Mutating a minibinder against the methyltransferase RlmH

The target is ribosomal RNA large subunit methyltransferase H (RlmH), a bacterial enzyme that methylates 23S ribosomal RNA. The site spans two helices and their neighbouring loops, with a hydrophobic middle and charged edges, and the binder is a three-helix protein of 69 residues. Every structure and outcome here is computed, with no measured affinity behind it.

Target sequence: MKVHIVAVGKLKNGYVAEGVKDYYERIKHYIPITMVETKQENPFNMTTKEGFHIVLDAQGKLMTSEEFASFIEDLLTTQSNDVYFYIGGPEGFSEAFKNNAQMRISLSLMTFPHELARLFFLEQLYRALTIIKGEKYHK

Starting binder, the first running best: GVRFTENAKEPIRTLLRSFMRTGDPRLYEGVERMLEERAAEEAGHPKMHELFRAFLEELRRMYEEALAQ

A model of the two together, with the target as the first chain:
């Protein structure tokens, strides 16, 4: 099983791009992961791939860091197919696109601009992996 | 250190517009606290620590400027 991060739009902010790369490299030590940037605001072509498709959406199921870690651990132990996380661009995703996913989740009560949402999603994924492993990052 | 171009400030500007529109300083204070926590959590990673500190400092500066107007 591999995790795919499908992110809409380029990172224009240099410090955000460096942070995203840093967390991405940390995550690679725990799980097989790829990250794809797309110019398509609603990448329907990705949702036709076999796998478990999850959209980050402010209206999605809200999870604490501990709940997200449990969710990730369950995916890693029960899913045989690849997992796709979708992070929207400045305009977000259409309802039609969100309805194609198996799940919609939210990791924050606050709505962040799209570049920060990408950075903080990767931070939360890294945090989830440290919780699963019982490491000190999360306290 | 981390230098901010005009495009680098855009995420901060977006947050400030939200804070000013609501008029509730607790929204600003919540984000400030969150960034302080992220910086502390990254204390063993100098580049990431510096990144969150720089973001926090710029957020504070722009917020104070916005309030002064």
């Amino acid at each position: 099983m591999k995790v795919h991060i499908v992110a809409v739009g380029k990172l224009k902010n240099g410090y955000v791009a460096e942070g995203v790369k840093d967390y991405y490299e940390r995550i690679k030590h725990y799980i097989p992961i790829t990250m794809v940037e797309t110019k398509q605001e609603n990448p329907f072509n990705m949702t036709t791939k076999e796998g478990f498709h999850i959209v980050l959406d402010a209206q999605g199921k809200l999870m604490t860091s501990e709940e997200f870690a449990s969710f990730i651990e369950d995916l890693l132990t029960t899913q045989s197919n690849d997992v796709y996380f979708y992070i929207g661009g400045p305009e977000g995703f259409s309802e039609a696109f969100k309805n194609n996913a198996q799940m919609r989740i939210s990791l924050s009560l606050m709505t962040f601009p799209h570049e920060l949402a990408r950075l903080f999603f990767l931070e939360q994924l890294y945090r989830a992996l440290t919780i699963i492993k019982g490491e000190k990052y999360h306290k | 250190g981390v230098r901010f171009t005009e495009n680098a400030k855009e995420p901060i500007r977006t947050l400030l517009r939200s804070f000013m529109r609501t008029g509730d300083p607790r929204l600003y204070e919540g984000v400030e606290r969150m960034l302080e926590e992220r910086a502390a959590e990254e204390a063993g990673h100098p580049k990431m620590h510096e990144l969150f500190r720089a973001f926090l400092e710029e957020l504070r500066r722009m917020y104070e400027e916005a309030l002064a107007q």

The first design carries K9H/P11V in binder helix 1, where Lys9 grazes target Asn13 and Pro11 rests on target Leu116. Predicted affinity is lower. The complex cannot be modelled reliably, and the effects of the two mutations cannot be separated.

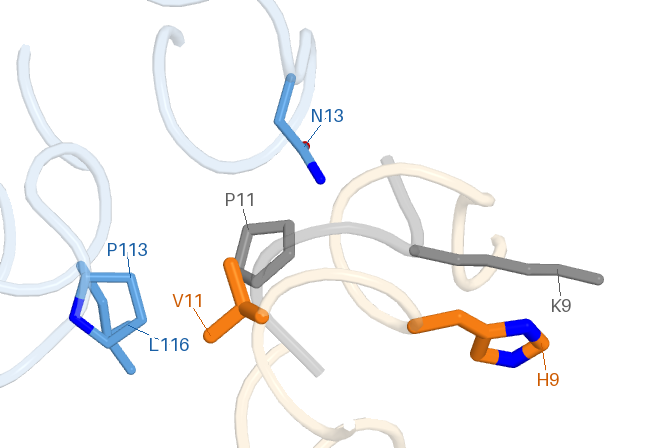
K9H/P11V beside target Asn13, Pro113 and Leu116, with old side chains gray, new ones orange and target residues blue. These views use one predicted model apiece and draw its polar contacts as dashes; the text follows the consensus of the predictions, so the two can differ.

E42G removes a helix 2 side chain that hydrogen bonds to target Tyr23 and Tyr137 and forms a salt bridge with Arg26. Computed binding goes down, leaving no dependable pose. Glycine can make none of those side-chain interactions, and it may also loosen the helix.

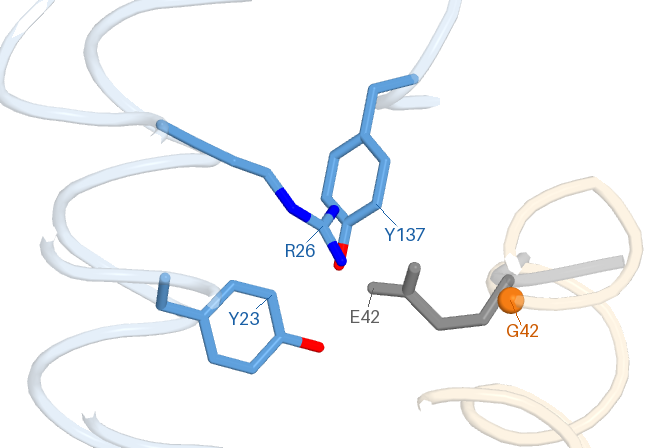
E42G laid onto the earlier pose, with target Tyr23, Arg26 and Tyr137.

E42D/L51V shortens that same glutamate along with binder Leu51, which lies against target Tyr15. Predicted affinity decreases, and the binder's placement is uncertain. Aspartate keeps the charge but may not reach the tyrosines and arginine, although the smaller valine could also be responsible.

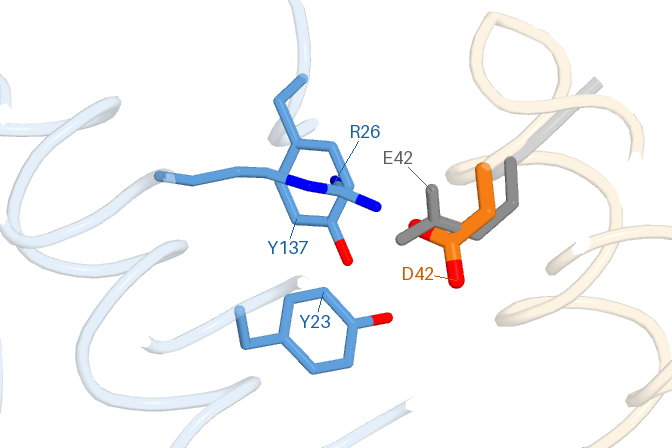
E42D superimposed on the earlier pose, near target Tyr23, Arg26 and Tyr137.

P11E/F19L replaces the proline on target Leu116 and a helix 1 phenylalanine that skims target Met110. Computed binding goes up, and this becomes the running best. Leu19 settles against Met110, while Glu11 lies against target Pro113 and Glu115 despite the latter's like charge. Binder Phe4 loses its contact with target Tyr15, and Ala8 its backbone hydrogen bond to target Asn13. The new packing presumably outweighs these losses, but neither mutation can take sole credit.

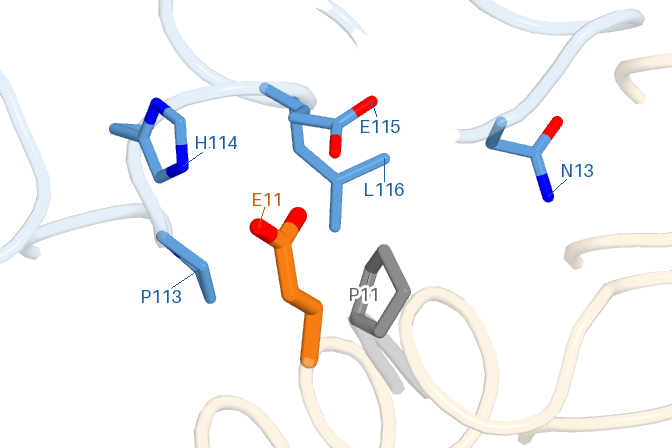
P11E among target Asn13, Pro113, His114, Glu115 and Leu116.

L27Y alters a helix 2 leucine that only brushes target Met110. Predicted affinity is about the same, so the leucine stays. The tyrosine finds no lasting contact, which suggests that the extra bulk has little to do there.

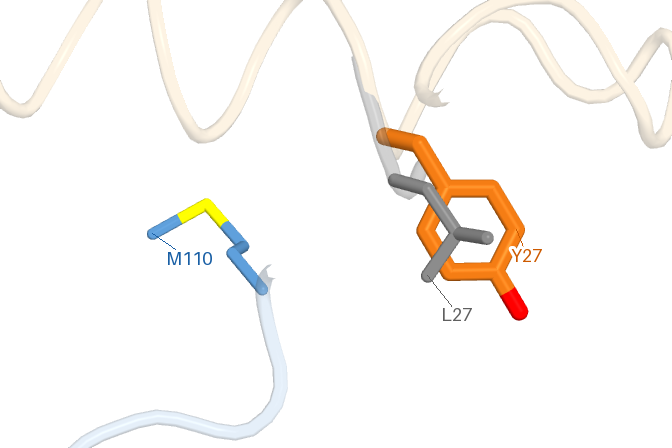
L27Y next to target Met110.

E11A/M48I trims the glutamate beside target Pro113 and Glu115 and swaps a helix 3 methionine lying across target Gly19, Asp22 and Tyr23. Predicted affinity is lower, with no trustworthy model of the complex. Lost glutamate contacts or a poorly fitting branched isoleucine could each account for it.

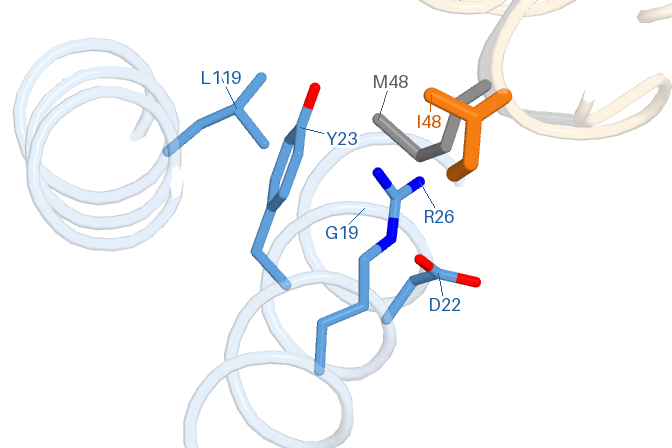
M48I with target Gly19, Asp22, Tyr23, Arg26 and Leu119.

A8E lengthens a helix 1 alanine that touches target Asn13. Computed binding goes up sharply, and the mutation joins the running best. Glu8 lies along target Gly14, Tyr15 and Val16 and hydrogen bonds to the backbone of the last two. These residues begin a helix, whose exposed amide groups and partial positive charge probably suit a carboxylate. Nearby, binder Phe4 regains target Tyr15, Asn7 meets target Lys12, and Glu11 gains a hydrogen bond to the backbone of target Glu115.

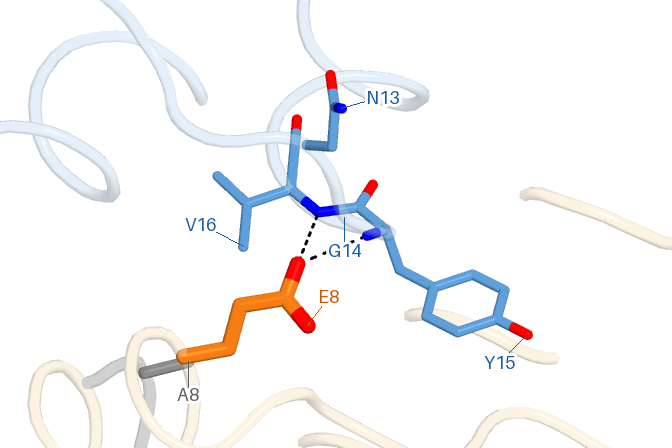
A8E alongside target Asn13, Gly14, Tyr15 and Val16.

E11Q neutralizes binder Glu11, which now contacts target Pro113 and bonds to the backbone of Glu115 and Leu116. Predicted affinity decreases steeply, and no reliable pose emerges. Glutamine is almost the same size, so the charge seems to be what matters. Glu11 likely caps the start of the site's other helix, a benefit that appears to exceed any repulsion from Glu115.

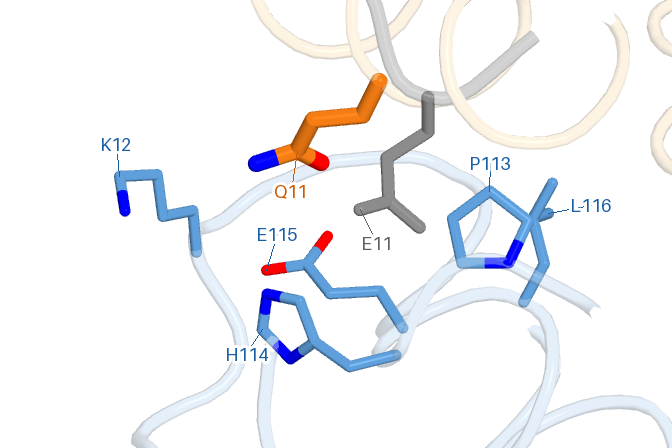
E11Q laid onto the earlier pose, with target Lys12 and Pro113 through Leu116.

M48E puts a charge in place of the methionine covering target Gly19, Asp22 and Tyr23. Computed binding goes down a long way. There is no dependable structure to inspect, but a carboxylate here would probably be partly buried and repelled by Asp22.

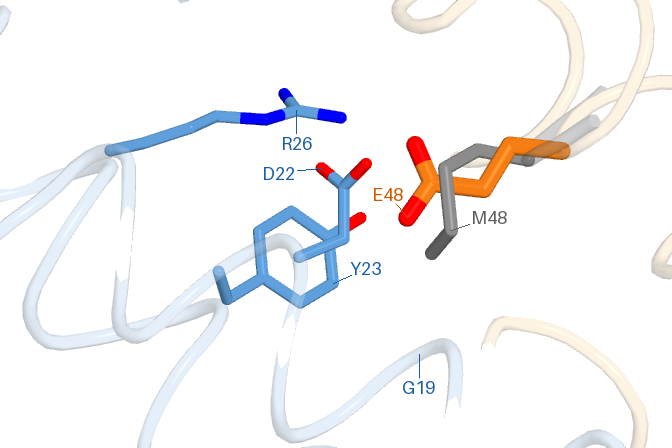
M48E superimposed on the earlier pose, facing target Gly19, Asp22, Tyr23 and Arg26.

E11D/M48L makes conservative changes to the glutamate bonded to target Glu115 and Leu116 and the methionine over target Gly19. Predicted affinity is much lower. Leu48 keeps the methionine's partners, whereas Asp11 touches only Pro113 and loses the backbone bonds. Binder Phe4 and Asn7 also let go of the target. This points to aspartate being too short, though a cost from the leucine cannot be excluded.

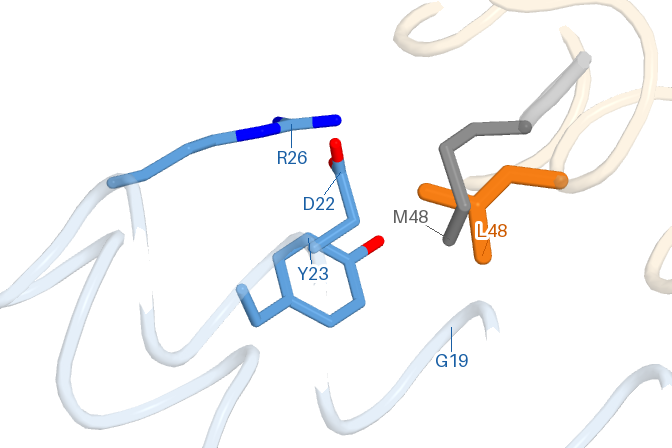
M48L against target Gly19, Asp22, Tyr23 and Arg26.

E11K/L35R reverses the charge of that backbone-bonded glutamate and replaces a helix 2 leucine resting on target Phe120. Predicted affinity decreases greatly, and the binder cannot be placed with confidence. Lysine cannot accept hydrogen bonds from backbone amides, and arginine brings charge into a hydrophobic patch, so both may contribute.

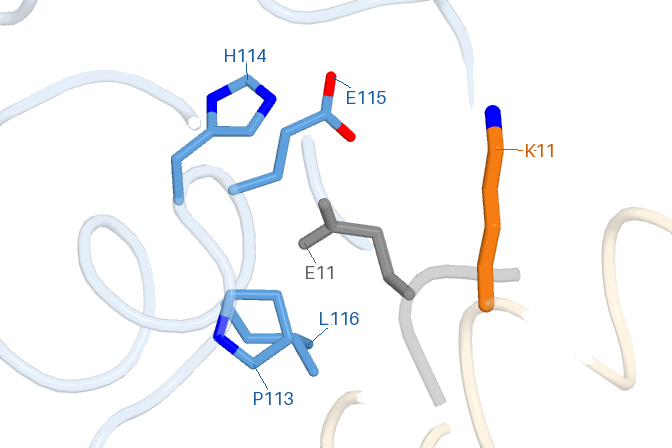
E11K laid onto the earlier pose, by target Pro113, His114, Glu115 and Leu116.

F55I exchanges a helix 3 ring that sits against target Leu116 and Phe120. Predicted affinity is higher, making this the running best. Ile55 only grazes target Leu116 and Leu119, but binder Leu51 now reaches Leu119. The smaller side chain may let helix 3 seat more comfortably.

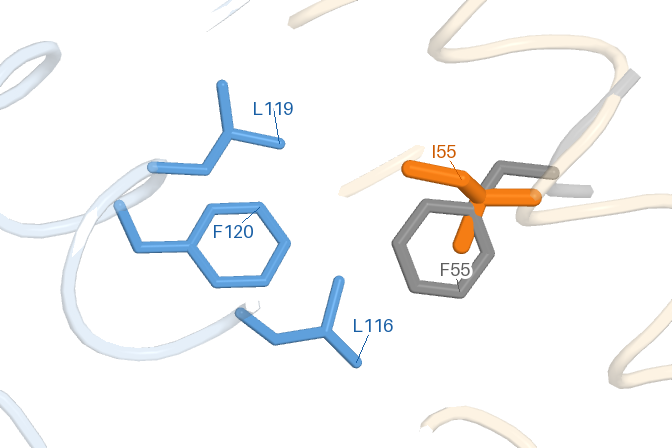
F55I near target Leu116, Leu119 and Phe120.

L16V/E41D shortens binder Leu16, which has no steady partner on the target, and Glu41, which pairs with target Arg127, touches Tyr137 and lies close to Glu123. Computed binding goes up, and both mutations are carried forward. Val16 still makes no steady contact, Asp41 keeps the same partners, and binder Leu15 loses target Leu116. The contacts do not explain the gain.

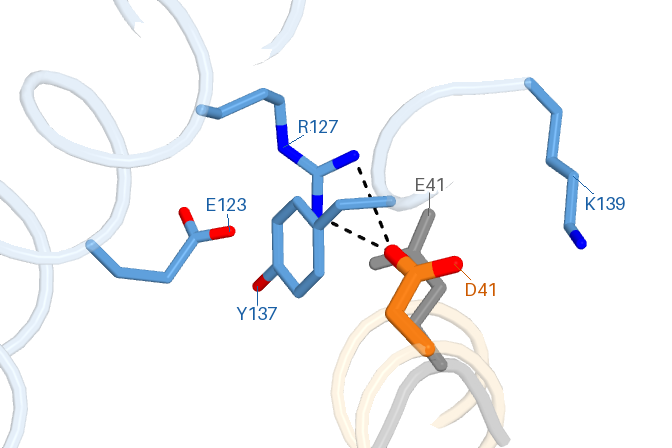
E41D with target Glu123, Arg127, Tyr137 and Lys139.

E42I/H45Y replaces the glutamate that links target Tyr23, Arg26 and Tyr137, together with a loop histidine bonded to target Asp22. Predicted affinity is far lower. Tyr45 hydrogen bonds to Asp22 and Arg26 and meets both tyrosines, while Ile42 merely leans on Tyr137. The added contacts apparently cannot replace the glutamate's polar network, in keeping with E42G.

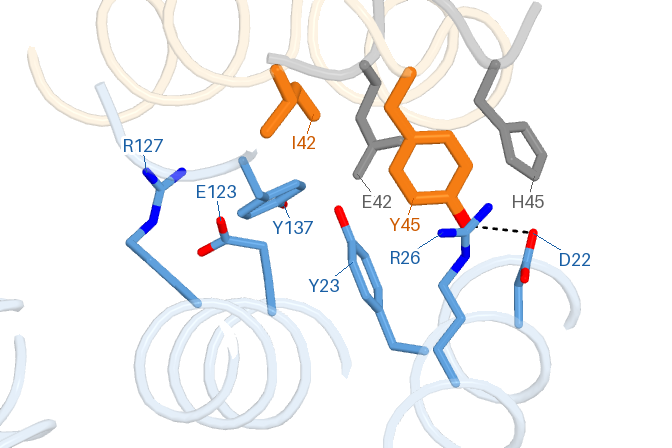
E42I/H45Y among target Asp22, Tyr23, Arg26, Glu123, Arg127 and Tyr137.

F4L/I55F changes the loop phenylalanine on target Tyr15 and restores a ring where Ile55 skims target Leu116 and Leu119. Computed binding goes down markedly. Leu4 holds no steady contact, Phe55 presses on target Val16 and Leu116, and binder Asp41 loses its salt bridge to target Arg127. The earlier F55I result suggests that the restored ring costs something, and losing the Tyr15 contact may add to it.

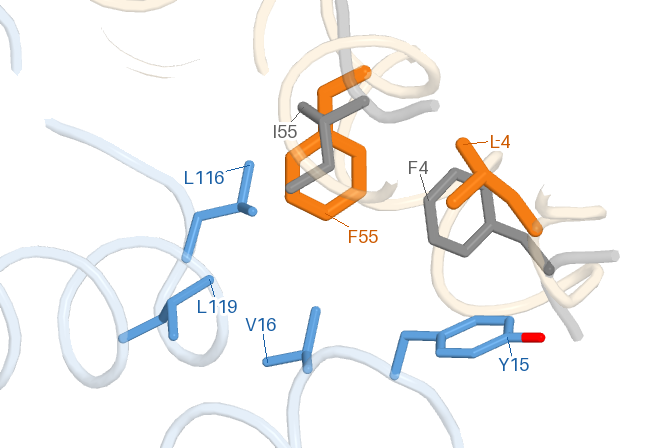
F4L/I55F beside target Tyr15, Val16, Leu116 and Leu119.

E8A/D41K removes the carboxylate bonded to the backbone of target Tyr15 and Val16 and reverses the charge paired with target Arg127. Predicted affinity decreases. Ala8 touches only target Asn13, while Lys41 bonds to the backbone of target Tyr137 and His138, and binder Glu37 takes over the salt bridge to Arg127. Given the effect of A8E alone, the lost helix cap is the likelier cause, and the lysine's own effect is unresolved.

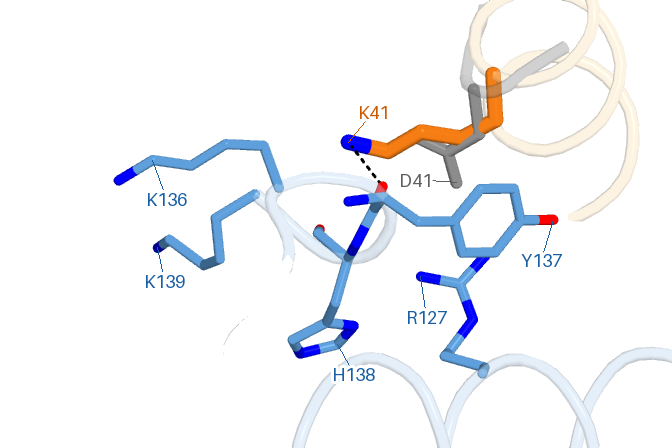
D41K with target Arg127 and Lys136 through Lys139.

The best design overall carries A8E/P11E/L16V/F19L/E41D/F55I. Its predicted affinity is far higher than that of the starting binder, and its interface is modelled with confidence.

Its sequence: GVRFTENEKEEIRTLVRSLMRTGDPRLYEGVERMLEERAADEAGHPKMHELFRAILEELRRMYEEALAQ

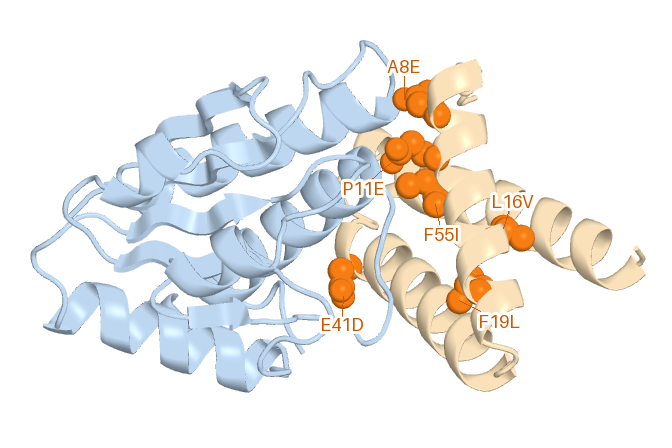
The whole final complex, with the target pale blue, the binder pale orange and the side chains that differ from the start as orange spheres.

Against this target, the predictions favor glutamates at binder positions 8 and 11, each reaching the backbone at the start of a target helix, one at Tyr15 and Val16 and the other at Glu115 and Leu116. They favor another glutamate at position 42, between target Tyr23, Arg26 and Tyr137. Every design that shortens, neutralizes or reverses one of these has lower predicted affinity. Binder Arg38 and Asp41 add salt bridges to target Glu123 and Arg127, though their individual worth is untested.

Between these anchors, the models favor hydrophobic side chains: binder Val2, Phe4 and Leu51 around target Tyr15, Met48 over target Gly19 and Tyr23, Leu15, Leu19, Leu27 and Val31 along the target loop from Leu109 to Pro113, and Met34, Leu35 and Phe52 on target Phe120. Position 55 does better with isoleucine than with phenylalanine, even though it touches less. The predictions argue against an acid at position 48 and, less certainly because the mutations come in pairs, against arginine at 35 or losing the aromatic ring at 4.